Interviewer: Our nanobody covers a patch of strands, loops and helix on the bacterial ribosomal silencing factor RsfS.

The target reads: MNTEQLLILVEKVLDEKKAKDIKILDVRHLSSITDFMIVASGNTDRQVNALTQHVIQQAKIHGHQPLGEEGSQVGEWALVDLGDIIVHVMQPRIRDFYQLEKLWNDMDKETLFQSAAG

The starting binder reads: QLQLQESGPGLVKPSETLSLTCTVSGGIRLSSAFVWSWIRQPPGKGLEWIGHIIVFLSTNYNPSLKNRVTISVDTSKNQFSLKLSSVTAADTAVYYCARIGPGGGGIDSRGQGTLVTVSS

Modelled complex:
């Protein structure tokens, strides 16, 4: 399965499982090792996990073993590395949180840094 | 295990550009991970967020620094970098690179830090 076919598969899987706000970014002009990033949203931790696991399962069925996966168990922000395609599945609040202007309005700098240091 | 290490000059002259590189190792690709950040701690003060990048999605900077800061990535070397222009003594600090990982709990990995002194 080539990269274009994998992209179509992943988009189809996300759409079938009712992911919201699916965005496909062509990043080939920024990197020689990653071609596309896909960002999508699930409303709950369970939906984020389900979307992510279904993407992983369908990729494996078509012979694309993921290089890595993180975050699906927590279900706030999950990531699947498929090599040429990186898939992000986020709850809307997490997706909004990492918009540039909201980072410092919704999370003060001390809170962001202190929670990880703890 | 994910490891982050800062590198760069420890001494920078006023008005010049501070340049640091964070090397990420331990089997995690920059392009496959979440939020890559630079933070600093001036002597005797609290932590200050400089900026972050979500690779290929967005770059965001502290408004107090945004005219002087650039964060960039080199995915082939698994590195991300900080450039801070026109430095003054107020930019003397310990600089850390960090990752905000999945789960929304803030920084889940941080380098040991490198002191950068701005002095004549």
């Amino acid at each position: 399965m080539n990269t274009e076919q994998l992209l179509i598969l992943v988009e189809k899987v996300l759409d079938e499982k009712k992911a919201k706000d699916i965005k496909i970014l062509d990043v080939r002009h920024l990197s020689s090792i990653t071609d596309f990033m896909i960002v999508a949203s699930g409303n709950t931790d369970r939906q984020v996990n389900a979307l992510t696991q279904h993407v992983i399962q369908q990729a494996k069925i078509h012979g694309h073993q993921p290089l890595g996966e993180e975050g699906s168990q927590v279900g706030e922000w999950a990531l699947v590395d498929l090599g040429d395609i990186i898939v992000h599945v986020m709850q809307p609040r997490i997706r909004d949180f990492y918009q540039l202007e909201k980072l410092w309005n919704d999370m003060d700098k001390e809170t962001l840094f202190q929670s990880a240091a703890g | 295990q994910l490891q982050l290490q800062e590198s760069g000059p420890g001494l920078v002259k006023p008005s010049e550009t501070l340049s640091l590189t964070c090397t990420v190792s331990g089997g995690i690709r920059l392009s496959s991970a979440f939020v890559w950040s630079w933070i600093r701690q001036p002597p005797g003060k609290g932590l200050e967020w400089i900026g972050h990048i979500i690779v290929f999605l967005s770059t965001n900077y502290n408004p107090s620094l945004k005219n002087r800061v650039t964060i960039s990535v080199d995915t082939s070397k698994n590195q991300f970098s900080l450039k801070l222009s026109s430095v003054t003594a107020a930019d003397t600090a310990v600089y850390y690179c960090a990752r905000i990982g999945p789960g929304g709990g803030g920084i889940d990995s941080r380098g040991q830090g490198t002191l950068v002194t701005v002095s004549s």

What does that surface offer?

Designer: The target presents hydrophobic side chains, including Ile33, Trp77 and Tyr98, alongside acidic Glu70 and Asp81. Numbering is sequential along each chain, with no antibody scheme. All structures and outcomes here are computed, so experiments might show something different.

Interviewer: What happens to predicted affinity when Gly104Asn enters the binder's CDR3?

Designer: It holds steady in the model. Glycine grazes target Glu76, and asparagine adds only glancing contact with target Val74 and Ile94. Binder Ser32 gains contacts too, but the start remains the running best.

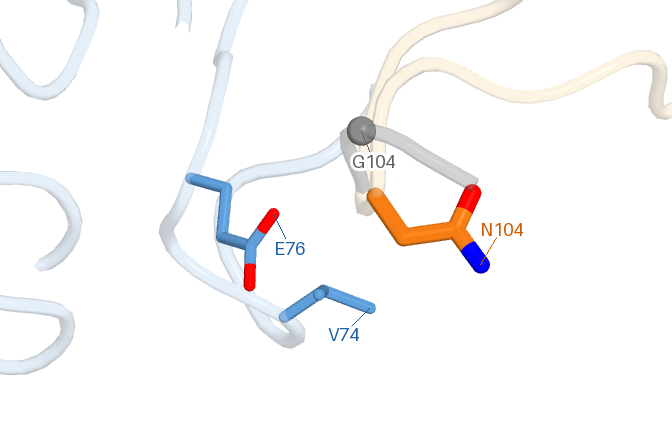
Gly104Asn near target Val74 and Glu76, with the old residue gray, the new orange and the target's blue. In every panel, a dashed line is a polar contact in that particular model; a bond that most other predictions lack is treated as absent in the text.

Interviewer: Is Ile100Trp, also in CDR3, predicted to weaken binding or strengthen it?

Designer: Weaker binding is expected. Isoleucine rests against target Tyr98 and Leu112, while the mutant cannot be placed reliably. Tryptophan may be too bulky.

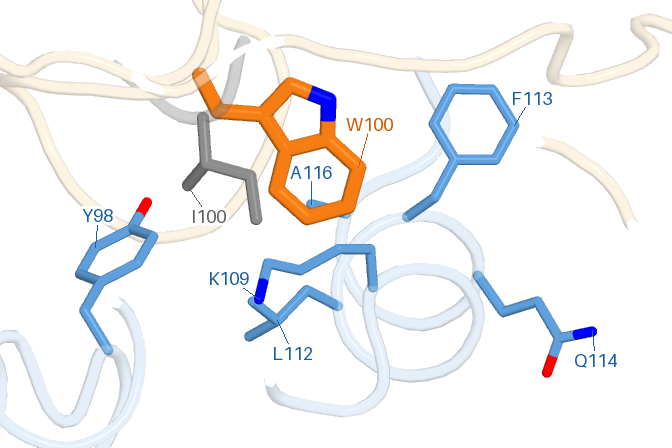
Ile100Trp with target Tyr98, Leu112 and Phe113.

Interviewer: Suppose CDR1 took Ser32Glu. What would modelled binding do?

Designer: It would probably weaken. Serine lies against target Asp81. The mutant's placement is uncertain, but repulsion between two acids is a plausible cause.

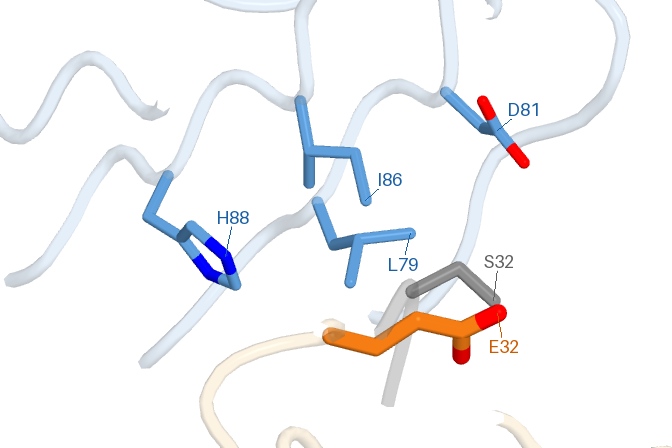
Ser32Glu with target Leu79, Asp81, Ile86 and His88.

Interviewer: What does Gly104Asp do to computed affinity?

Designer: It stays about level in the prediction. Glycine only brushes target Glu76, and this mutant has no dependable pose to interpret. We keep glycine.

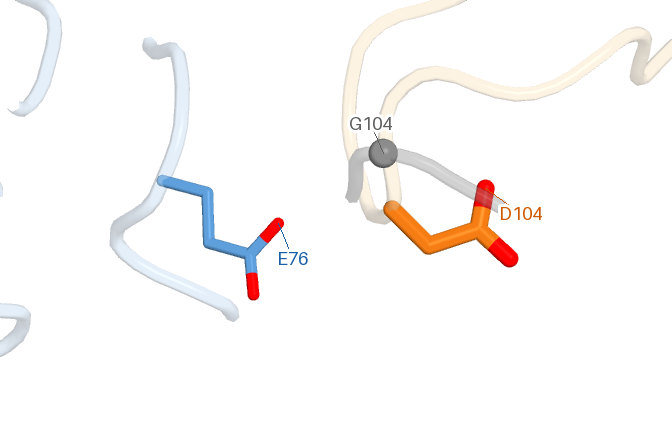
Gly104Asp laid onto the earlier pose, near target Glu76.

Interviewer: Would predicted binding be weaker or stronger with Ala33Gly in CDR1?

Designer: It is predicted to be much stronger, and this mutant becomes the running best. Either residue just grazes target Leu79, but the binder shifts. Its Ser32 gains packing against target Leu79 and a hydrogen bond to Asp81, and its Leu57 reaches target His88, while some packing on target Leu112 and Phe113 is lost. Glycine's small size or flexibility may let the loop settle better.

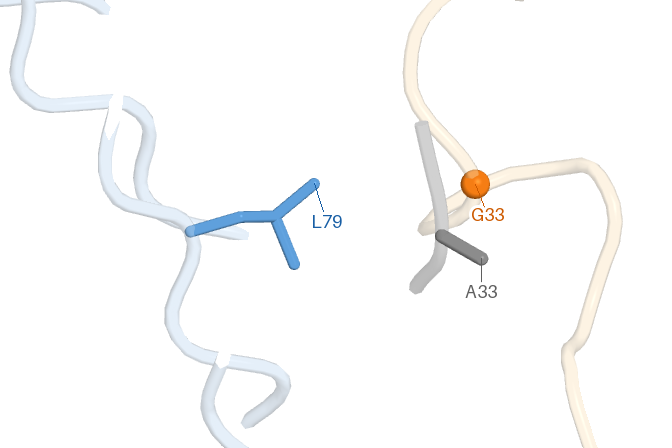
Ala33Gly beside target Leu79.

Interviewer: Suppose Ser32Ala were added. What then?

Designer: Binding is expected to improve, and this mutation is carried forward too. Alanine still touches target Asp81, though it gives up serine's hydrogen bond there and its contact with target Leu79. The contacts don't explain the gain.

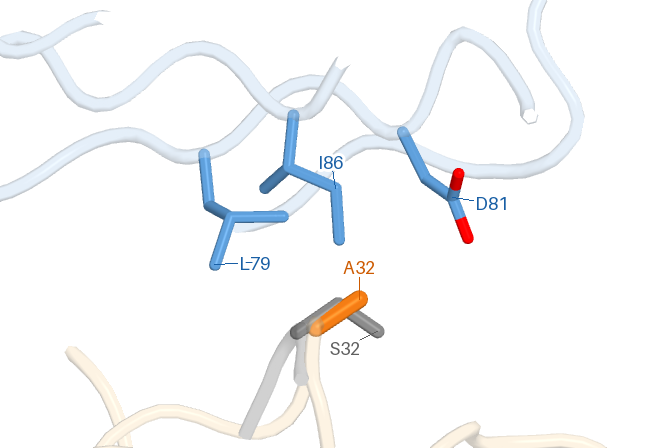
Ser32Ala with target Leu79, Asp81 and Ile86.

Interviewer: What happens with Phe34Gly in CDR1?

Designer: Predicted affinity falls sharply. The ring lies against target Glu70, Trp77 and Leu79, whereas glycine scarcely reaches Trp77. New contacts elsewhere, including with target Glu101, apparently cannot replace that broad aromatic surface.

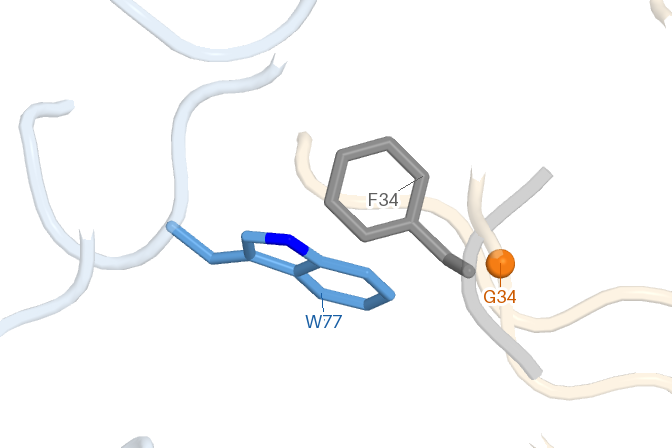
Phe34Gly near target Trp77, with the old binder laid onto the new pose.

Interviewer: Is the Gly101Pro mutant, in CDR3, expected to be weaker than the running best, or stronger?

Designer: Far weaker, by the prediction. Glycine makes no lasting contact, and proline only skims target Glu70. The pose moves, separating binder Phe34 from target Glu70 and binder Val35 from target Trp77. Proline may restrict a backbone shape the loop needs.

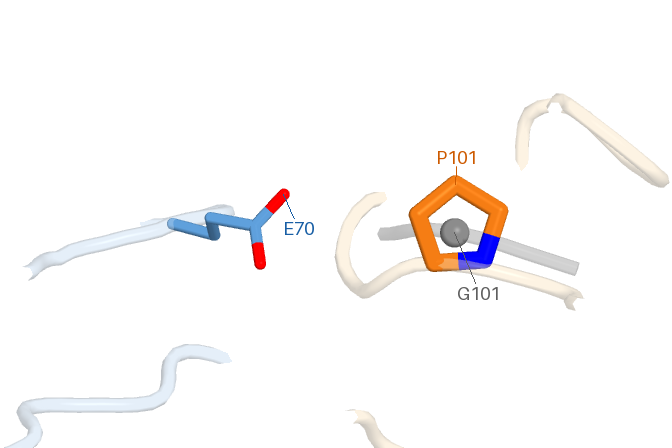
Gly101Pro near target Glu70.

Interviewer: Suppose Leu57Asn went into CDR2. How would predicted binding respond?

Designer: It would probably weaken greatly. Leucine nestles against target Val39 and His88, but asparagine finds no stable partner. The binder shifts, and its Ile54 leaves target Trp77. A polar amide seems poorly suited to this largely hydrophobic spot.

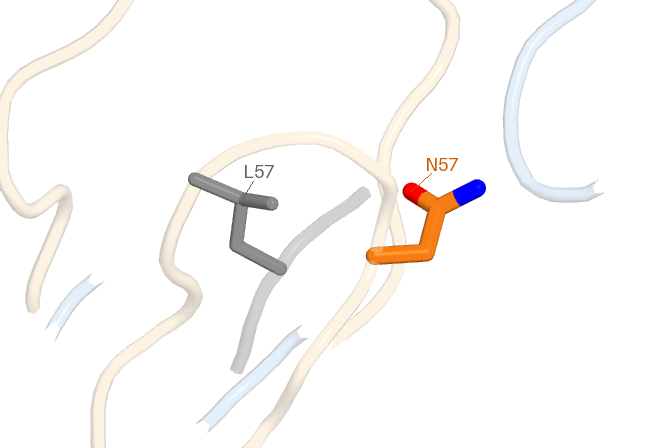
Leu57Asn, with the old binder laid onto the new pose and no target residue close enough to draw.

Interviewer: How does modelled affinity respond to Ser31Tyr in CDR1?

Designer: It is predicted to fall. Serine's hydrogen bond to target Thr34 gives way to packing against target Ile33, Thr34 and Ile86. However, the pose shifts, and binder Arg29 and Ser58 lose hydrogen bonds to the target backbone. Accommodating the large ring may cost more than it returns.

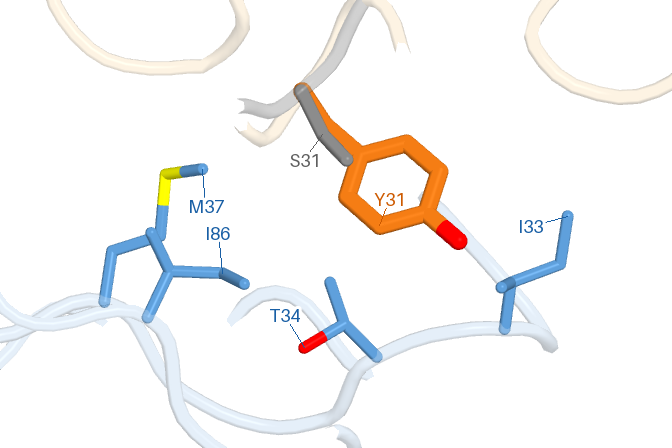
Ser31Tyr with target Ile33, Thr34 and Ile86, the old binder laid onto the new pose.

Interviewer: Is Arg99Met in CDR3 predicted to give a weaker binder or a stronger one?

Designer: A much weaker one is expected. Arginine forms a salt bridge with target Glu70, and the mutant has no trustworthy pose. Methionine is long but neutral, which suggests the charge matters.

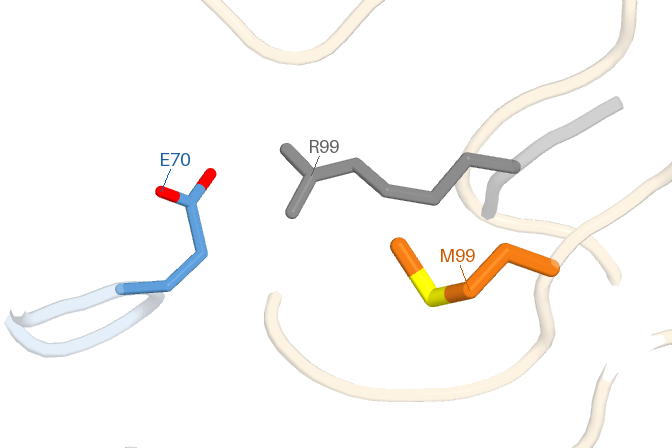
Arg99Met with target Glu70.

Interviewer: Suppose CDR1 carried Val35Leu. What would happen?

Designer: Modelled binding would weaken a great deal. Both residues touch target Trp77 and Tyr98, but binder Ile54 and Ser58 lose their hold on that tyrosine, and binder Pro102 leaves target Glu70. Even one extra carbon may disturb a snug fit.

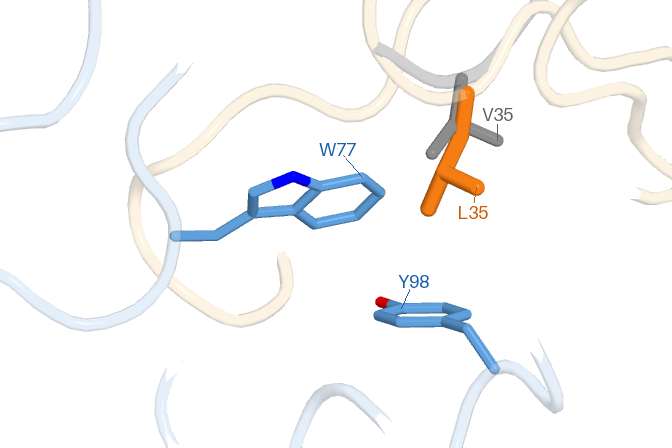
Val35Leu with target Trp77 and Tyr98.

Interviewer: What happens when the binder takes Gly33Phe?

Designer: Computed affinity drops steeply. Glycine lightly touches target Leu79, and the mutant cannot be positioned with confidence. Since alanine also does worse than glycine, this position probably needs minimal bulk or a flexible backbone.

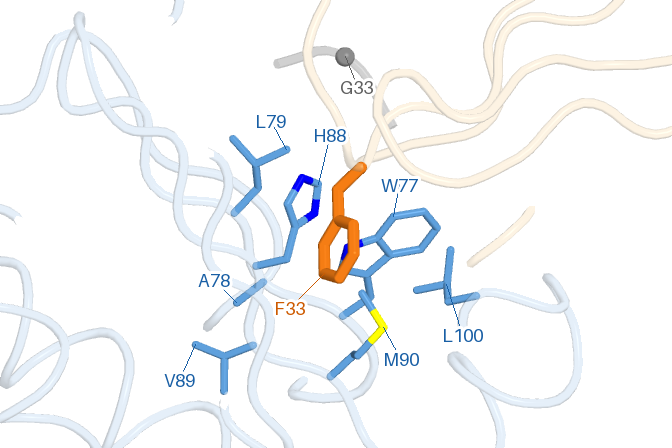
Gly33Phe laid onto the earlier pose, near target Trp77, Leu79 and His88.

Interviewer: Would Ser31Asn be expected to weaken binding or strengthen it?

Designer: Probably neither. Asparagine, another small polar residue, preserves the hydrogen bond to target Thr34. The running best is unchanged.

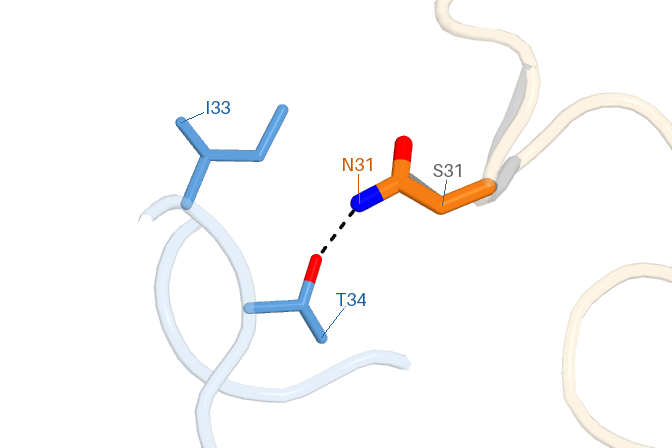
Ser31Asn with target Ile33 and Thr34, the old binder laid onto the new pose.

Interviewer: Suppose Arg99Asn were introduced. What would predicted binding do?

Designer: It would probably weaken severely, and the mutant's pose is uncertain. Like methionine, asparagine cannot form the salt bridge to target Glu70, so polarity alone seems insufficient.

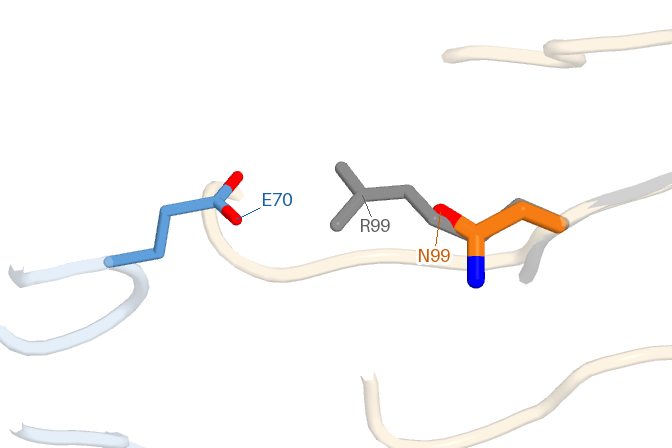
Arg99Asn laid onto the earlier pose, near target Glu70.

Interviewer: What does Ser31Val do to the binder?

Designer: Predicted affinity rises, making this the running best. Valine trades the hydrogen bond for packing against target Ile33, Thr34 and Ile86, and as the pose adjusts, binder Ala32 also meets that Ile86. Tyrosine reaches the same patch, so valine's advantage is plausibly its compactness.

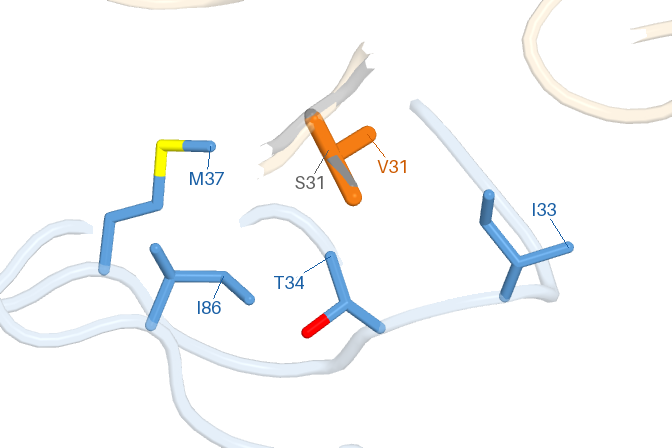
Ser31Val with target Ile33, Thr34, Met37 and Ile86.

Interviewer: Would computed binding be weaker or stronger with His52Phe in CDR2?

Designer: It is predicted to be roughly equal. Either ring rests against target Tyr98, apparently doing the same job. Histidine stays.

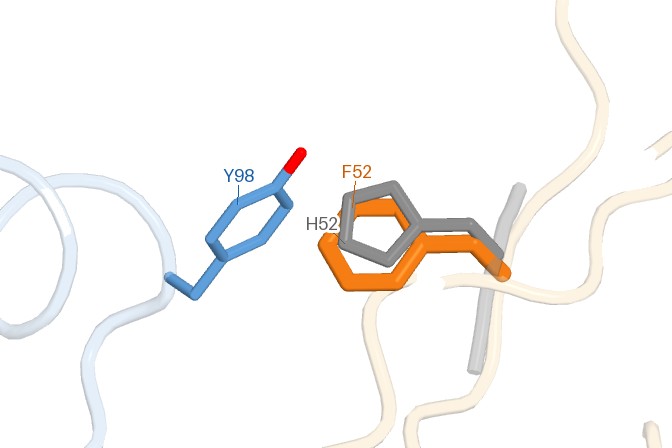
His52Phe beside target Tyr98.

Interviewer: Suppose CDR2 took Asn60Trp. What would change in modelled binding?

Designer: Probably very little. Asparagine hydrogen-bonds to the backbone of target Tyr98, while tryptophan makes no consistent contact. The contacts don't show why that loss is tolerated, and the mutation is not kept.

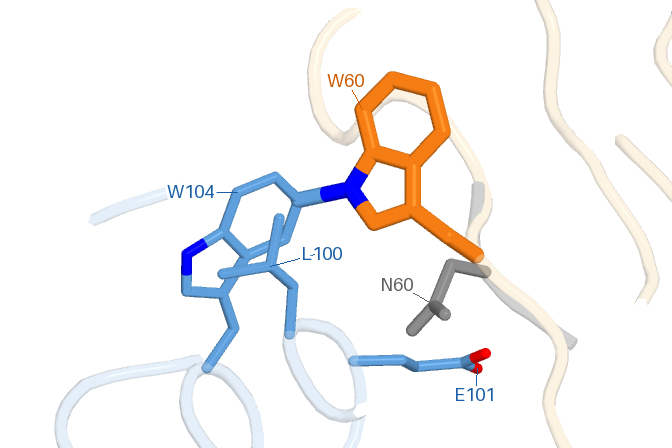
Asn60Trp with target Leu100, Glu101 and Trp104, the old binder laid onto the new pose.

Interviewer: Which design comes out best overall?

Designer: The one combining Ser31Val, Ser32Ala and Ala33Gly, all in CDR1. It is predicted to bind far better than the start, with a confidently modelled interface.

Its sequence is: QLQLQESGPGLVKPSETLSLTCTVSGGIRLVAGFVWSWIRQPPGKGLEWIGHIIVFLSTNYNPSLKNRVTISVDTSKNQFSLKLSSVTAADTAVYYCARIGPGGGGIDSRGQGTLVTVSS

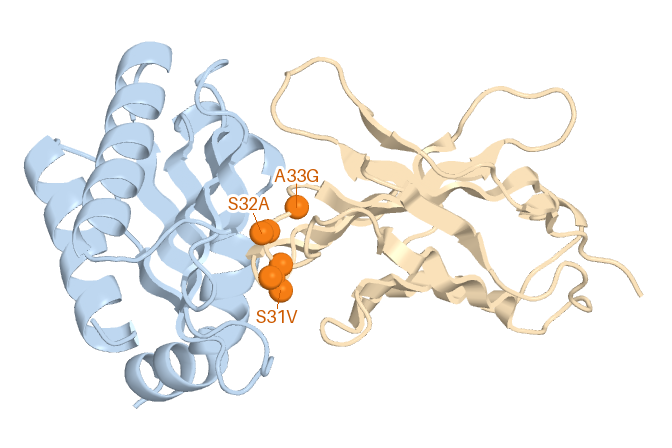
The final complex, target pale blue and binder pale orange, with the changed side chains as orange spheres.

Interviewer: So what does this target want from a binder?

Designer: The predictions favor a closely fitted hydrophobic core flanked by salt bridges. Binder Phe34, Val35 and Ile54 cover the area around target Trp77 and Tyr98, while binder Phe56 and Leu57 pack around target Met37. Binder Arg99 supplies positive charge for target Glu70, and binder Arg29, though never mutated, pairs with target Asp81.

On the binder, they favor a compact hydrophobic residue at 31, alanine at 32, and glycine at 33 and 101. Positions 52, 60 and 104 tolerate the substitutions tried. The predictions argue against large rings at 31, 33 or 100, an acid at 32, a longer side chain at 35, proline at 101, and stripping away the ring at 34, the hydrophobic side chain at 57 or the charge at 99.